The target is a strictosidine synthase conserved region domain-containing protein from the BOP clade, possibly just one domain of it.

Target sequence: WGLVGGTGLLGIAPSADGAVLVCDADKGLLKLEENGRVTLLASAVEDSTIRFADAAIEASDGTVYFSDASTRFNFDNWFLDFLEYRFTGRLLKYDPCTGKASVVLDSLGFANGVALSPDEAFVVVCETMRFRCLRVWLKGDNAGQAEIFVDNLPGNPDNVRLGSDGHFWIALLPVH

Starting nanobody, numbered sequentially along the chain: EVQLVESGGGLVQAGGSLRLSCVASGIDIEFHIIAWYRQPPGNERDWVATIAGDVTLYADSVKGRFTVSRDNAKNTLYLQMNSLEPEDTATYYCWDVLTDIWGQGTLVTVSS

Predicted structure:
Amino acid sequence: WGLVGGTGLLGIAPSADGAVLVCDADKGLLKLEENGRVTLLASAVEDSTIRFADAAIEASDGTVYFSDASTRFNFDNWFLDFLEYRFTGRLLKYDPCTGKASVVLDSLGFANGVALSPDEAFVVVCETMRFRCLRVWLKGDNAGQAEIFVDNLPGNPDNVRLGSDGHFWIALLPVH
Amino acid sequence: EVQLVESGGGLVQAGGSLRLSCVASGIDIEFHIIAWYRQPPGNERDWVATIAGDVTLYADSVKGRFTVSRDNAKNTLYLQMNSLEPEDTATYYCWDVLTDIWGQGTLVTVSS
């Protein structure tokens, strides 16, 4: 088991007005605007530094859901999180009205891919180390509740996205 | 050691085309935000284009004339410049936003 892939940019997602959301493992959640301007949206939550922003998705109301894979190790030391087998990952949200990030779920086993349901009734976050993805309800009587969306995946989930067919597609890491 | 090296600059007549290259080492450009900037003689650096993943963005002054592309196997970013005008004369730089590393630049001169 060794380091695979590059350093730096981990996730990219579209945003309103031709902008792009960017997850940077060292800097946090960034926005790349259509005029080339790069803005740091979130680098910390309640004094806890975002050390491993990995994936993001923007809801129709401008709220950004994004993963922080580990709160202990940055991109250069990400493999130490796997070796310690501690669940310090988080699902975060960024509120564009307040300019603040907050915790949606904590204690995740390497929070990675994030996706929204078509009706935005729930958000999905994948736990790479736990071979599963969870969902958090955003609307209705169950708003705020988290549950298993899919478990016992045949590989480590890396990314999840909503397909044009209305189904979720989960990318698995290559076998080593 | 992160390094960006631009090449492909030169003298070209107005209306012509030129392709610039930015070869990266020490990073994997597929996972970085890379931008093209240009500095006209005696002026500040102006943003030209940015690539991030599958997303490309262009300054209004170059839209429709310039195209950014990436060859991940060669770890190289390209800037294809068509319909060049004397106003495009500048030193062109590539910049890795995440590491804040700039290349040395390549001079493009567009003659009338």

All structures and binding effects here come from computation, not from experiment.

## Candidate 1: His32→Trp

His32, in the nanobody's CDR1, hydrogen-bonds to the backbone of target Thr7. Replacing it with tryptophan is expected to hurt binding. The candidate has no reliably modelled position on the target, so its contacts are unknown. The larger ring may fit poorly against this loop.

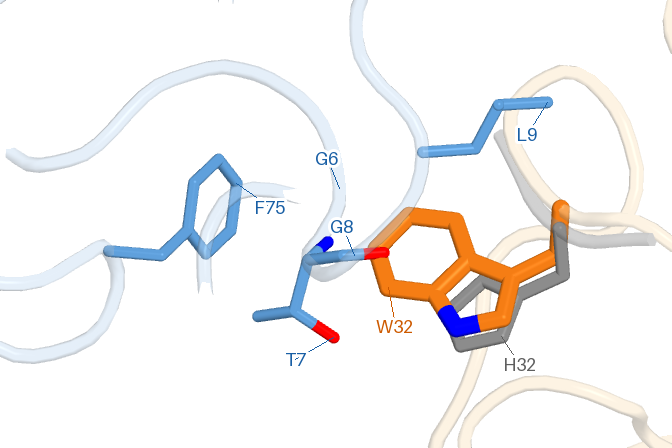
His32→Trp is laid onto the earlier design's pose near target Thr7, Gly8 and Leu9, with the old side chain gray, the new one orange and target residues blue. Throughout, dashed lines are the polar contacts of just the one model drawn; the text follows the consensus of the predictions, so the two can differ.

## Candidate 2: Phe31→Trp

Phe31 in CDR1 makes a backbone-to-backbone hydrogen bond with target Leu9. Tryptophan here is expected to hurt, and no trustworthy complex emerges. It has the same backbone groups, so any effect on that bond would be indirect, perhaps through a shift in the loop.

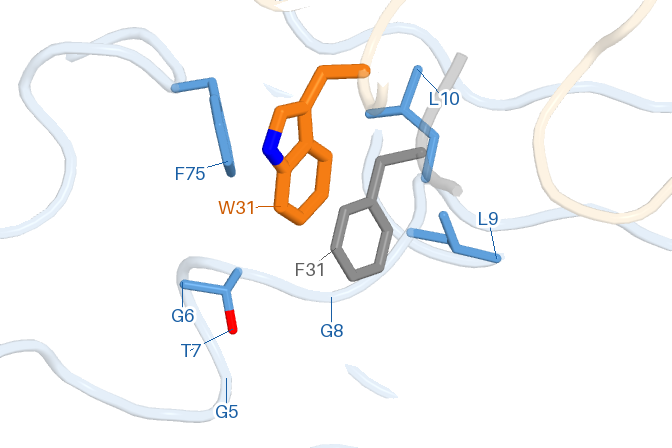
Phe31→Trp is shown with target Gly5 through Leu10 and Phe75.

## Candidate 3: His32→Ala

Alanine removes the ring that binder His32 uses to bond with the Thr7 backbone. The mutation is expected to hurt relative to the parent sequence, and the binding mode becomes uncertain. A methyl group cannot hydrogen-bond, which may matter in this starting interface.

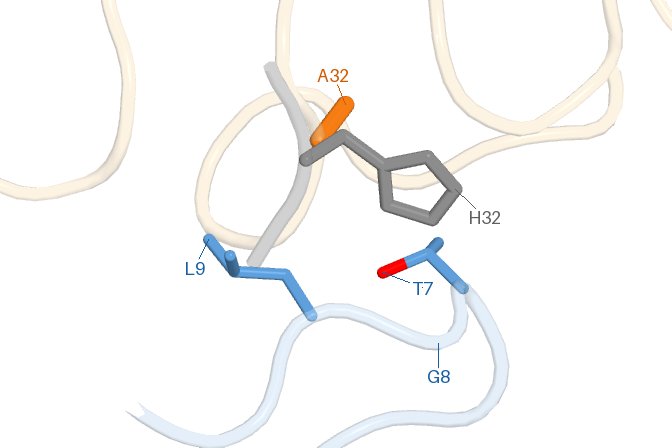
His32→Ala is shown beside target Thr7, Gly8 and Leu9.

## Candidate 4: Val97→Leu

Val97 in CDR3 rests against target Val38, on a strand. Lengthening it to leucine is expected to hurt. The nanobody cannot be placed with confidence, but since both residues are hydrophobic, shape is the likelier problem.

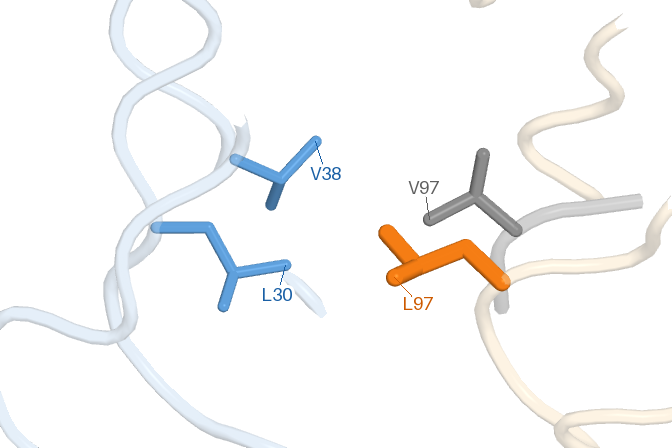
Val97→Leu is shown near target Leu30 and Val38.

## Candidate 5: Phe31→Asn

A small polar amide replaces binder Phe31, whose backbone pairs with target Leu9. This is expected to hurt, and it leaves the docking unresolved. The phenyl ring may help shape CDR1, although the contacts do not show this.

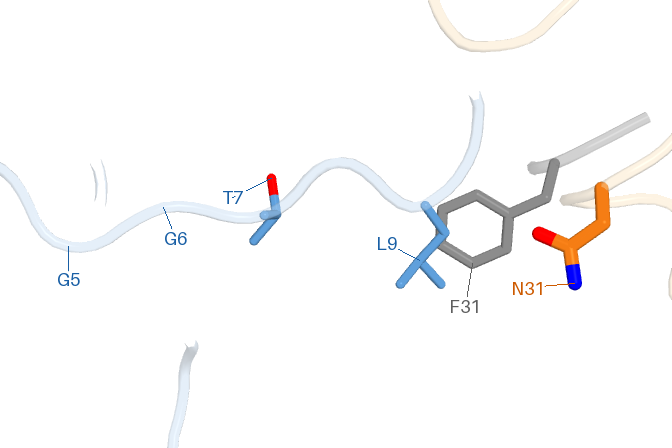
Phe31→Asn is shown with target Gly5, Gly6, Thr7 and Leu9.

## Candidate 6: Phe31→Glu

Glutamate puts a negative charge on the binder residue that pairs with the Leu9 backbone. It is expected to hurt, again without a dependable model of the complex. Larger, polar and charged replacements all trail phenylalanine, suggesting that its size and nonpolar character both suit the position.

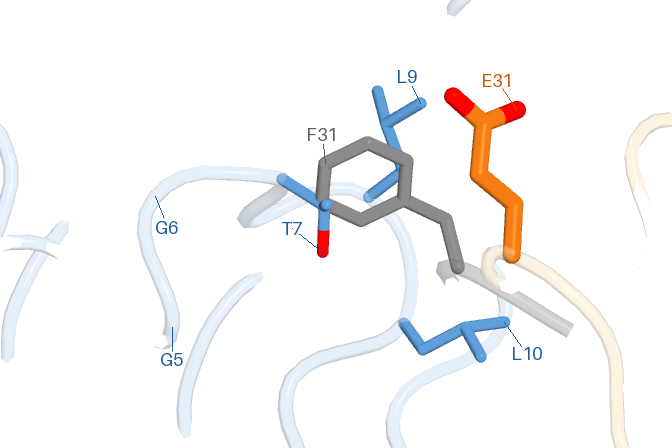
Phe31→Glu is shown near target Gly5, Gly6, Thr7, Leu9 and Leu10.

## Candidate 7: His32→Ser

Serine offers a short hydroxyl in place of binder His32, the partner of the Thr7 backbone. The swap is expected to hurt, and no clear binding arrangement appears. Serine can hydrogen-bond but may lack the reach needed in this parent sequence.

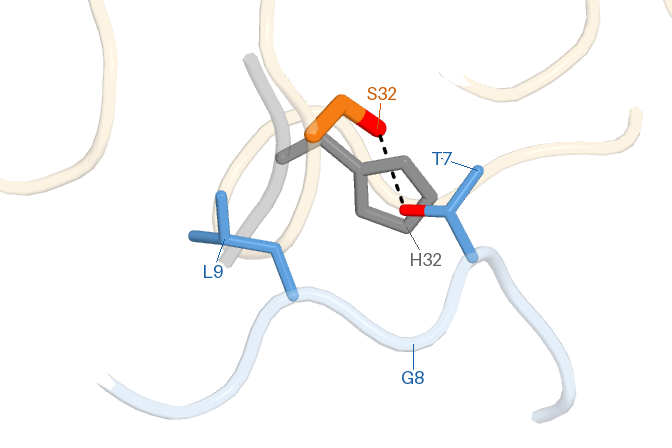
His32→Ser is shown next to target Thr7, Gly8 and Leu9.

## Candidate 8: Ile33→Val

Ile33 in CDR1 contacts target Leu9 and Val22. Trimming it by one carbon, to valine, is expected to hurt. Where the candidate would sit is unclear, but a shorter side chain plausibly underfills this hydrophobic patch.

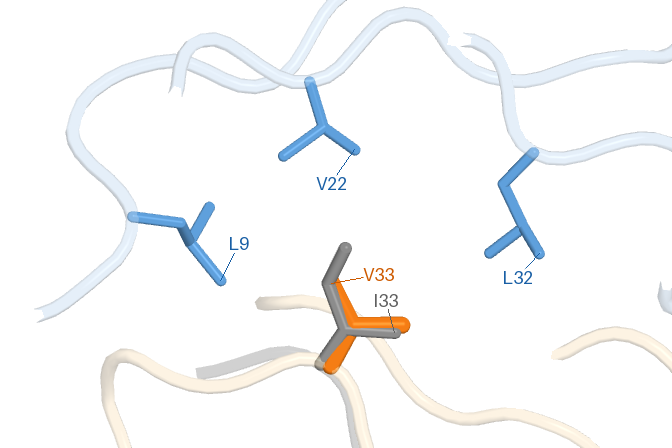
Ile33→Val is shown with target Leu9, Val22 and Leu32.

## Candidate 9: Ile33→Met

Methionine gives the binder a longer, unbranched side chain where Ile33 meets target Leu9 and Val22. This mutation is expected to help. Met33 gives up Leu9, keeps Val22 and reaches target Leu32 and Val38. Its flexibility probably lets it follow the nonpolar surface across these strands. The candidate becomes the parent sequence.

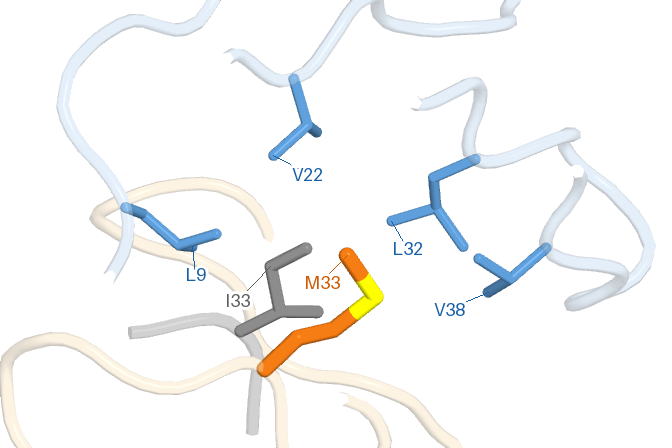
Ile33→Met is shown among target Leu9, Val22, Leu32 and Val38.

## Candidate 10: Leu57→Phe

In the new parent sequence, Leu57 of CDR2 touches only target Leu32. Phenylalanine here is expected to help. The ring retains that contact and adds target Val20, Glu33 and Glu34, while binder Leu98 loses touch with target Leu9. A broad, flat side chain seems to cover this surface more fully. Phe57 is carried forward with Met33.

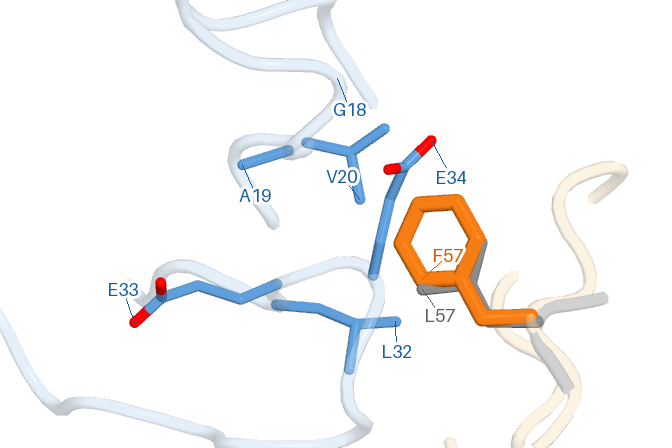
Leu57→Phe is shown near target Val20, Leu32, Glu33 and Glu34.

## Candidate 11: Phe57→Arg

Arginine replaces the binder ring lying against target Val20, Leu32, Glu33 and Glu34. It is expected to hurt badly, and no credible complex is obtained. The nearby glutamates might seem to invite a positive charge, but covering the hydrophobic valine and leucine probably matters more. Phe57 stays.

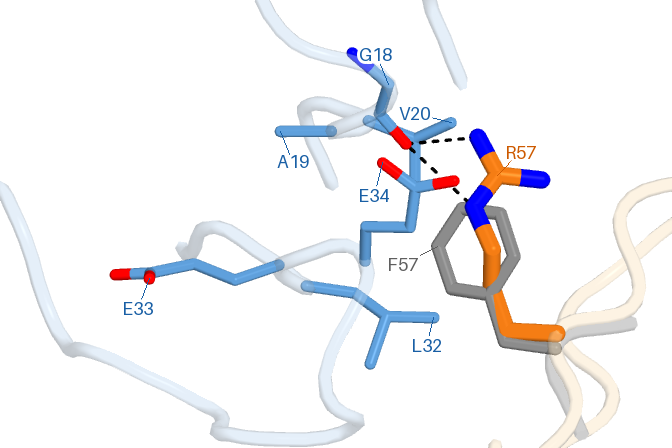
Phe57→Arg is shown with target Val20, Leu32, Glu33 and Glu34.

## Candidate 12: Val97→Leu

Binder Val97, which contacts target Val38, is changed to leucine again, now alongside Met33 and Phe57. The mutation is expected to hurt here too. Leu97 still touches Val38, but binder Met33 no longer does. The longer side chain may crowd the methionine away from their shared partner, so valine is retained.

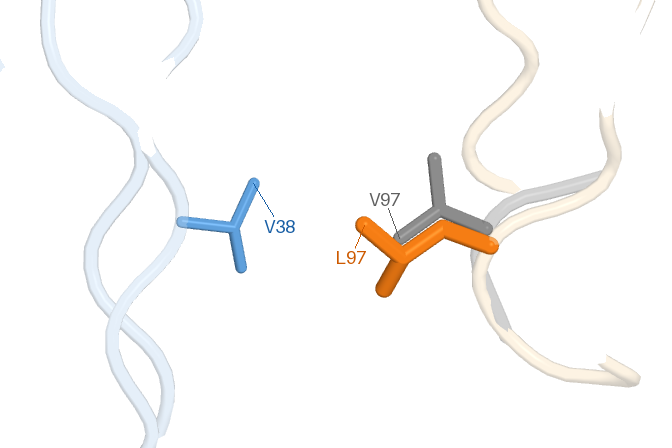
Val97→Leu is shown beside target Val38.

## Candidate 13: Thr99→Arg

Thr99 in CDR3 has no consistent contact with the target. Introducing arginine is expected to help. Arg99 forms salt bridges with target Asp24 and Asp26, and both hydrogen-bonds to and lies against Thr7. Binder Leu98 meanwhile trades target Gly8 for Leu30. The long, positive side chain likely reaches an acidic pair that threonine could not engage. Arg99 joins the parent sequence.

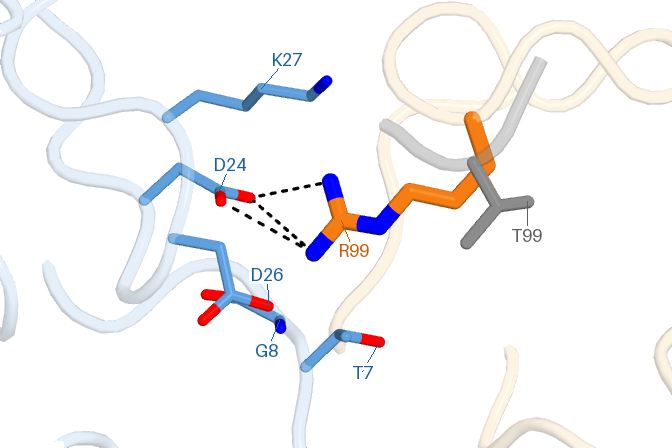
Thr99→Arg is shown with target Thr7, Gly8, Asp24, Asp26 and Lys27.

## Candidate 14: Met33→Phe

Binder Met33 spans target Val22, Leu32 and Val38. Exchanging it for phenylalanine is expected to hurt severely. The ring keeps Leu32 and Val38 but loses Val22. Together with the valine and isoleucine results, this suggests that the site needs reach with flexibility, which a rigid ring cannot supply. Met33 remains.

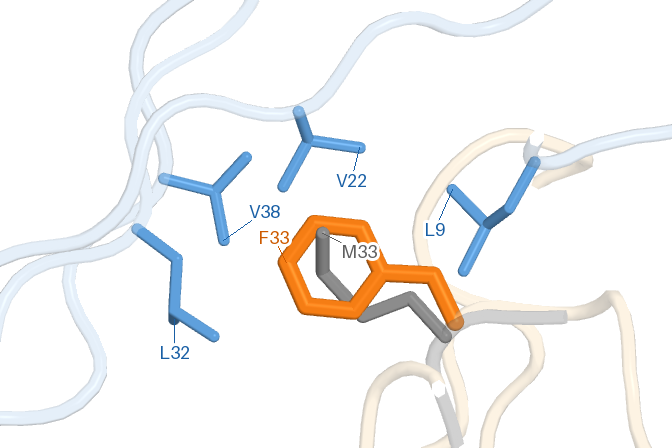
Met33→Phe is shown among target Leu9, Val22, Leu32 and Val38.

## Candidate 15: Asp28→Gln

Asp28 in CDR1 only grazes target Val4. Neutral glutamine is expected to make little difference. It too just brushes Val4, while binder Phe31 gains target Leu3 and binder Met33 loses target Leu32. The position seems too peripheral for its charge to count, and the mutation is not kept.

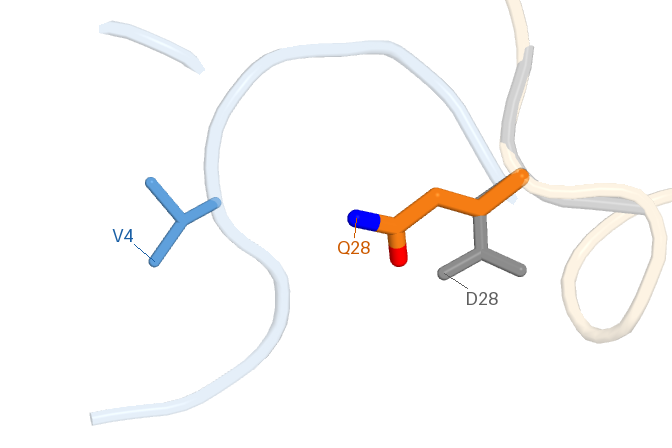
Asp28→Gln is shown near target Val4.

## Candidate 16: Asp54→Glu

Asp54 in CDR2 makes no lasting contact with the target. Lengthening it to glutamate is expected to neither help nor hurt. Glu54 also finds no partner, which probably explains the result, although binder Met33 loses its contact with target Leu32. The parent sequence stands.

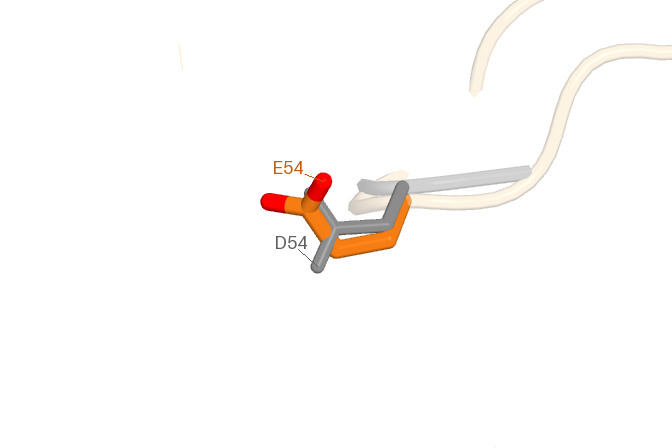
Asp54→Glu is shown with no target residue close enough to draw.

## Candidate 17: His32→Ala

Binder His32 hydrogen-bonds to target Thr7, and alanine now replaces it in the presence of Met33, Phe57 and Arg99. Binding is expected to stay about the same. Ala32 loses the bond and only skims target Leu9, while binder Phe31 gains target Gly8 and binder Met33 loses target Leu32.

The same mutation was expected to hurt the starting nanobody. The added contacts, including the bond from Arg99 to Thr7, may make histidine dispensable, though no candidate isolates which one matters. With no gain from alanine, His32 is kept.

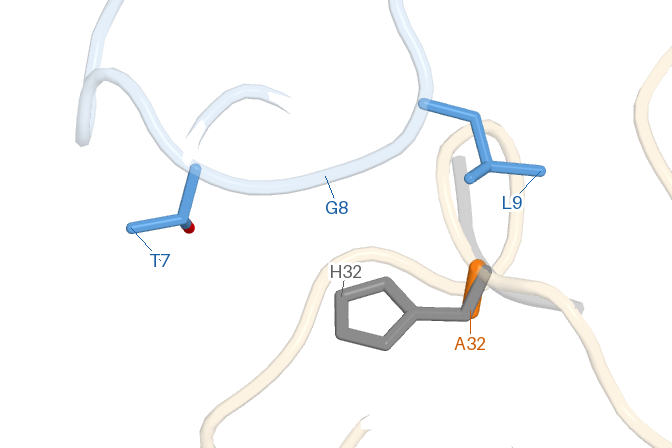
His32→Ala is shown with target Thr7, Gly8 and Leu9.

## The resulting design

Candidate 13 is the best overall, combining Ile33→Met, Leu57→Phe and Thr99→Arg. It is predicted to bind far better than the starting nanobody, with moderate confidence in the modelled interface.

Final sequence: EVQLVESGGGLVQAGGSLRLSCVASGIDIEFHMIAWYRQPPGNERDWVATIAGDVTFYADSVKGRFTVSRDNAKNTLYLQMNSLEPEDTATYYCWDVLRDIWGQGTLVTVSS

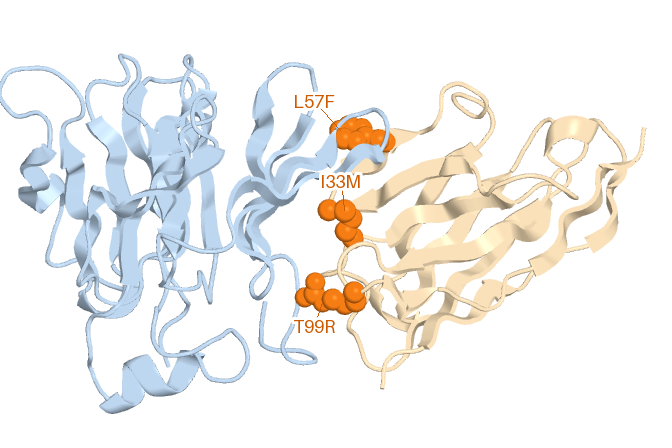
The whole final complex shows the target in pale blue and the binder in pale orange, with side chains that differ from the start as orange spheres.

## What this target wants from a binder

The predictions favor close-fitting hydrophobic side chains over target Val20, Val22, Leu32 and Val38. Binder position 33 does best with flexible methionine, and position 57 with a phenylalanine ring. Binder Thr50 and Val55 add contacts with target Leu32 and Val20 respectively, and framework Trp47 meets target Asn35 and Gly36, though none of these was varied.

Beside that patch, the predictions favor arginine at binder position 99, pairing with target Asp24 and Asp26 and bonding to Thr7. Neighboring binder Leu98 lies against target Asp24, Lys27 and Leu30. Along the target's Thr7–Leu9 loop, binder Phe31 provides a backbone hydrogen bond and outperforms every replacement tried. Binder His32 matters in the starting design but can give way to alanine in the improved one.

The predictions argue against valine or phenylalanine at binder position 33, arginine at 57, leucine at 97, and tryptophan, asparagine or glutamate at 31. Tryptophan and serine at 32 also fare poorly, though they were tried only in the starting design. The mutations at peripheral positions 28 and 54 offer no expected benefit.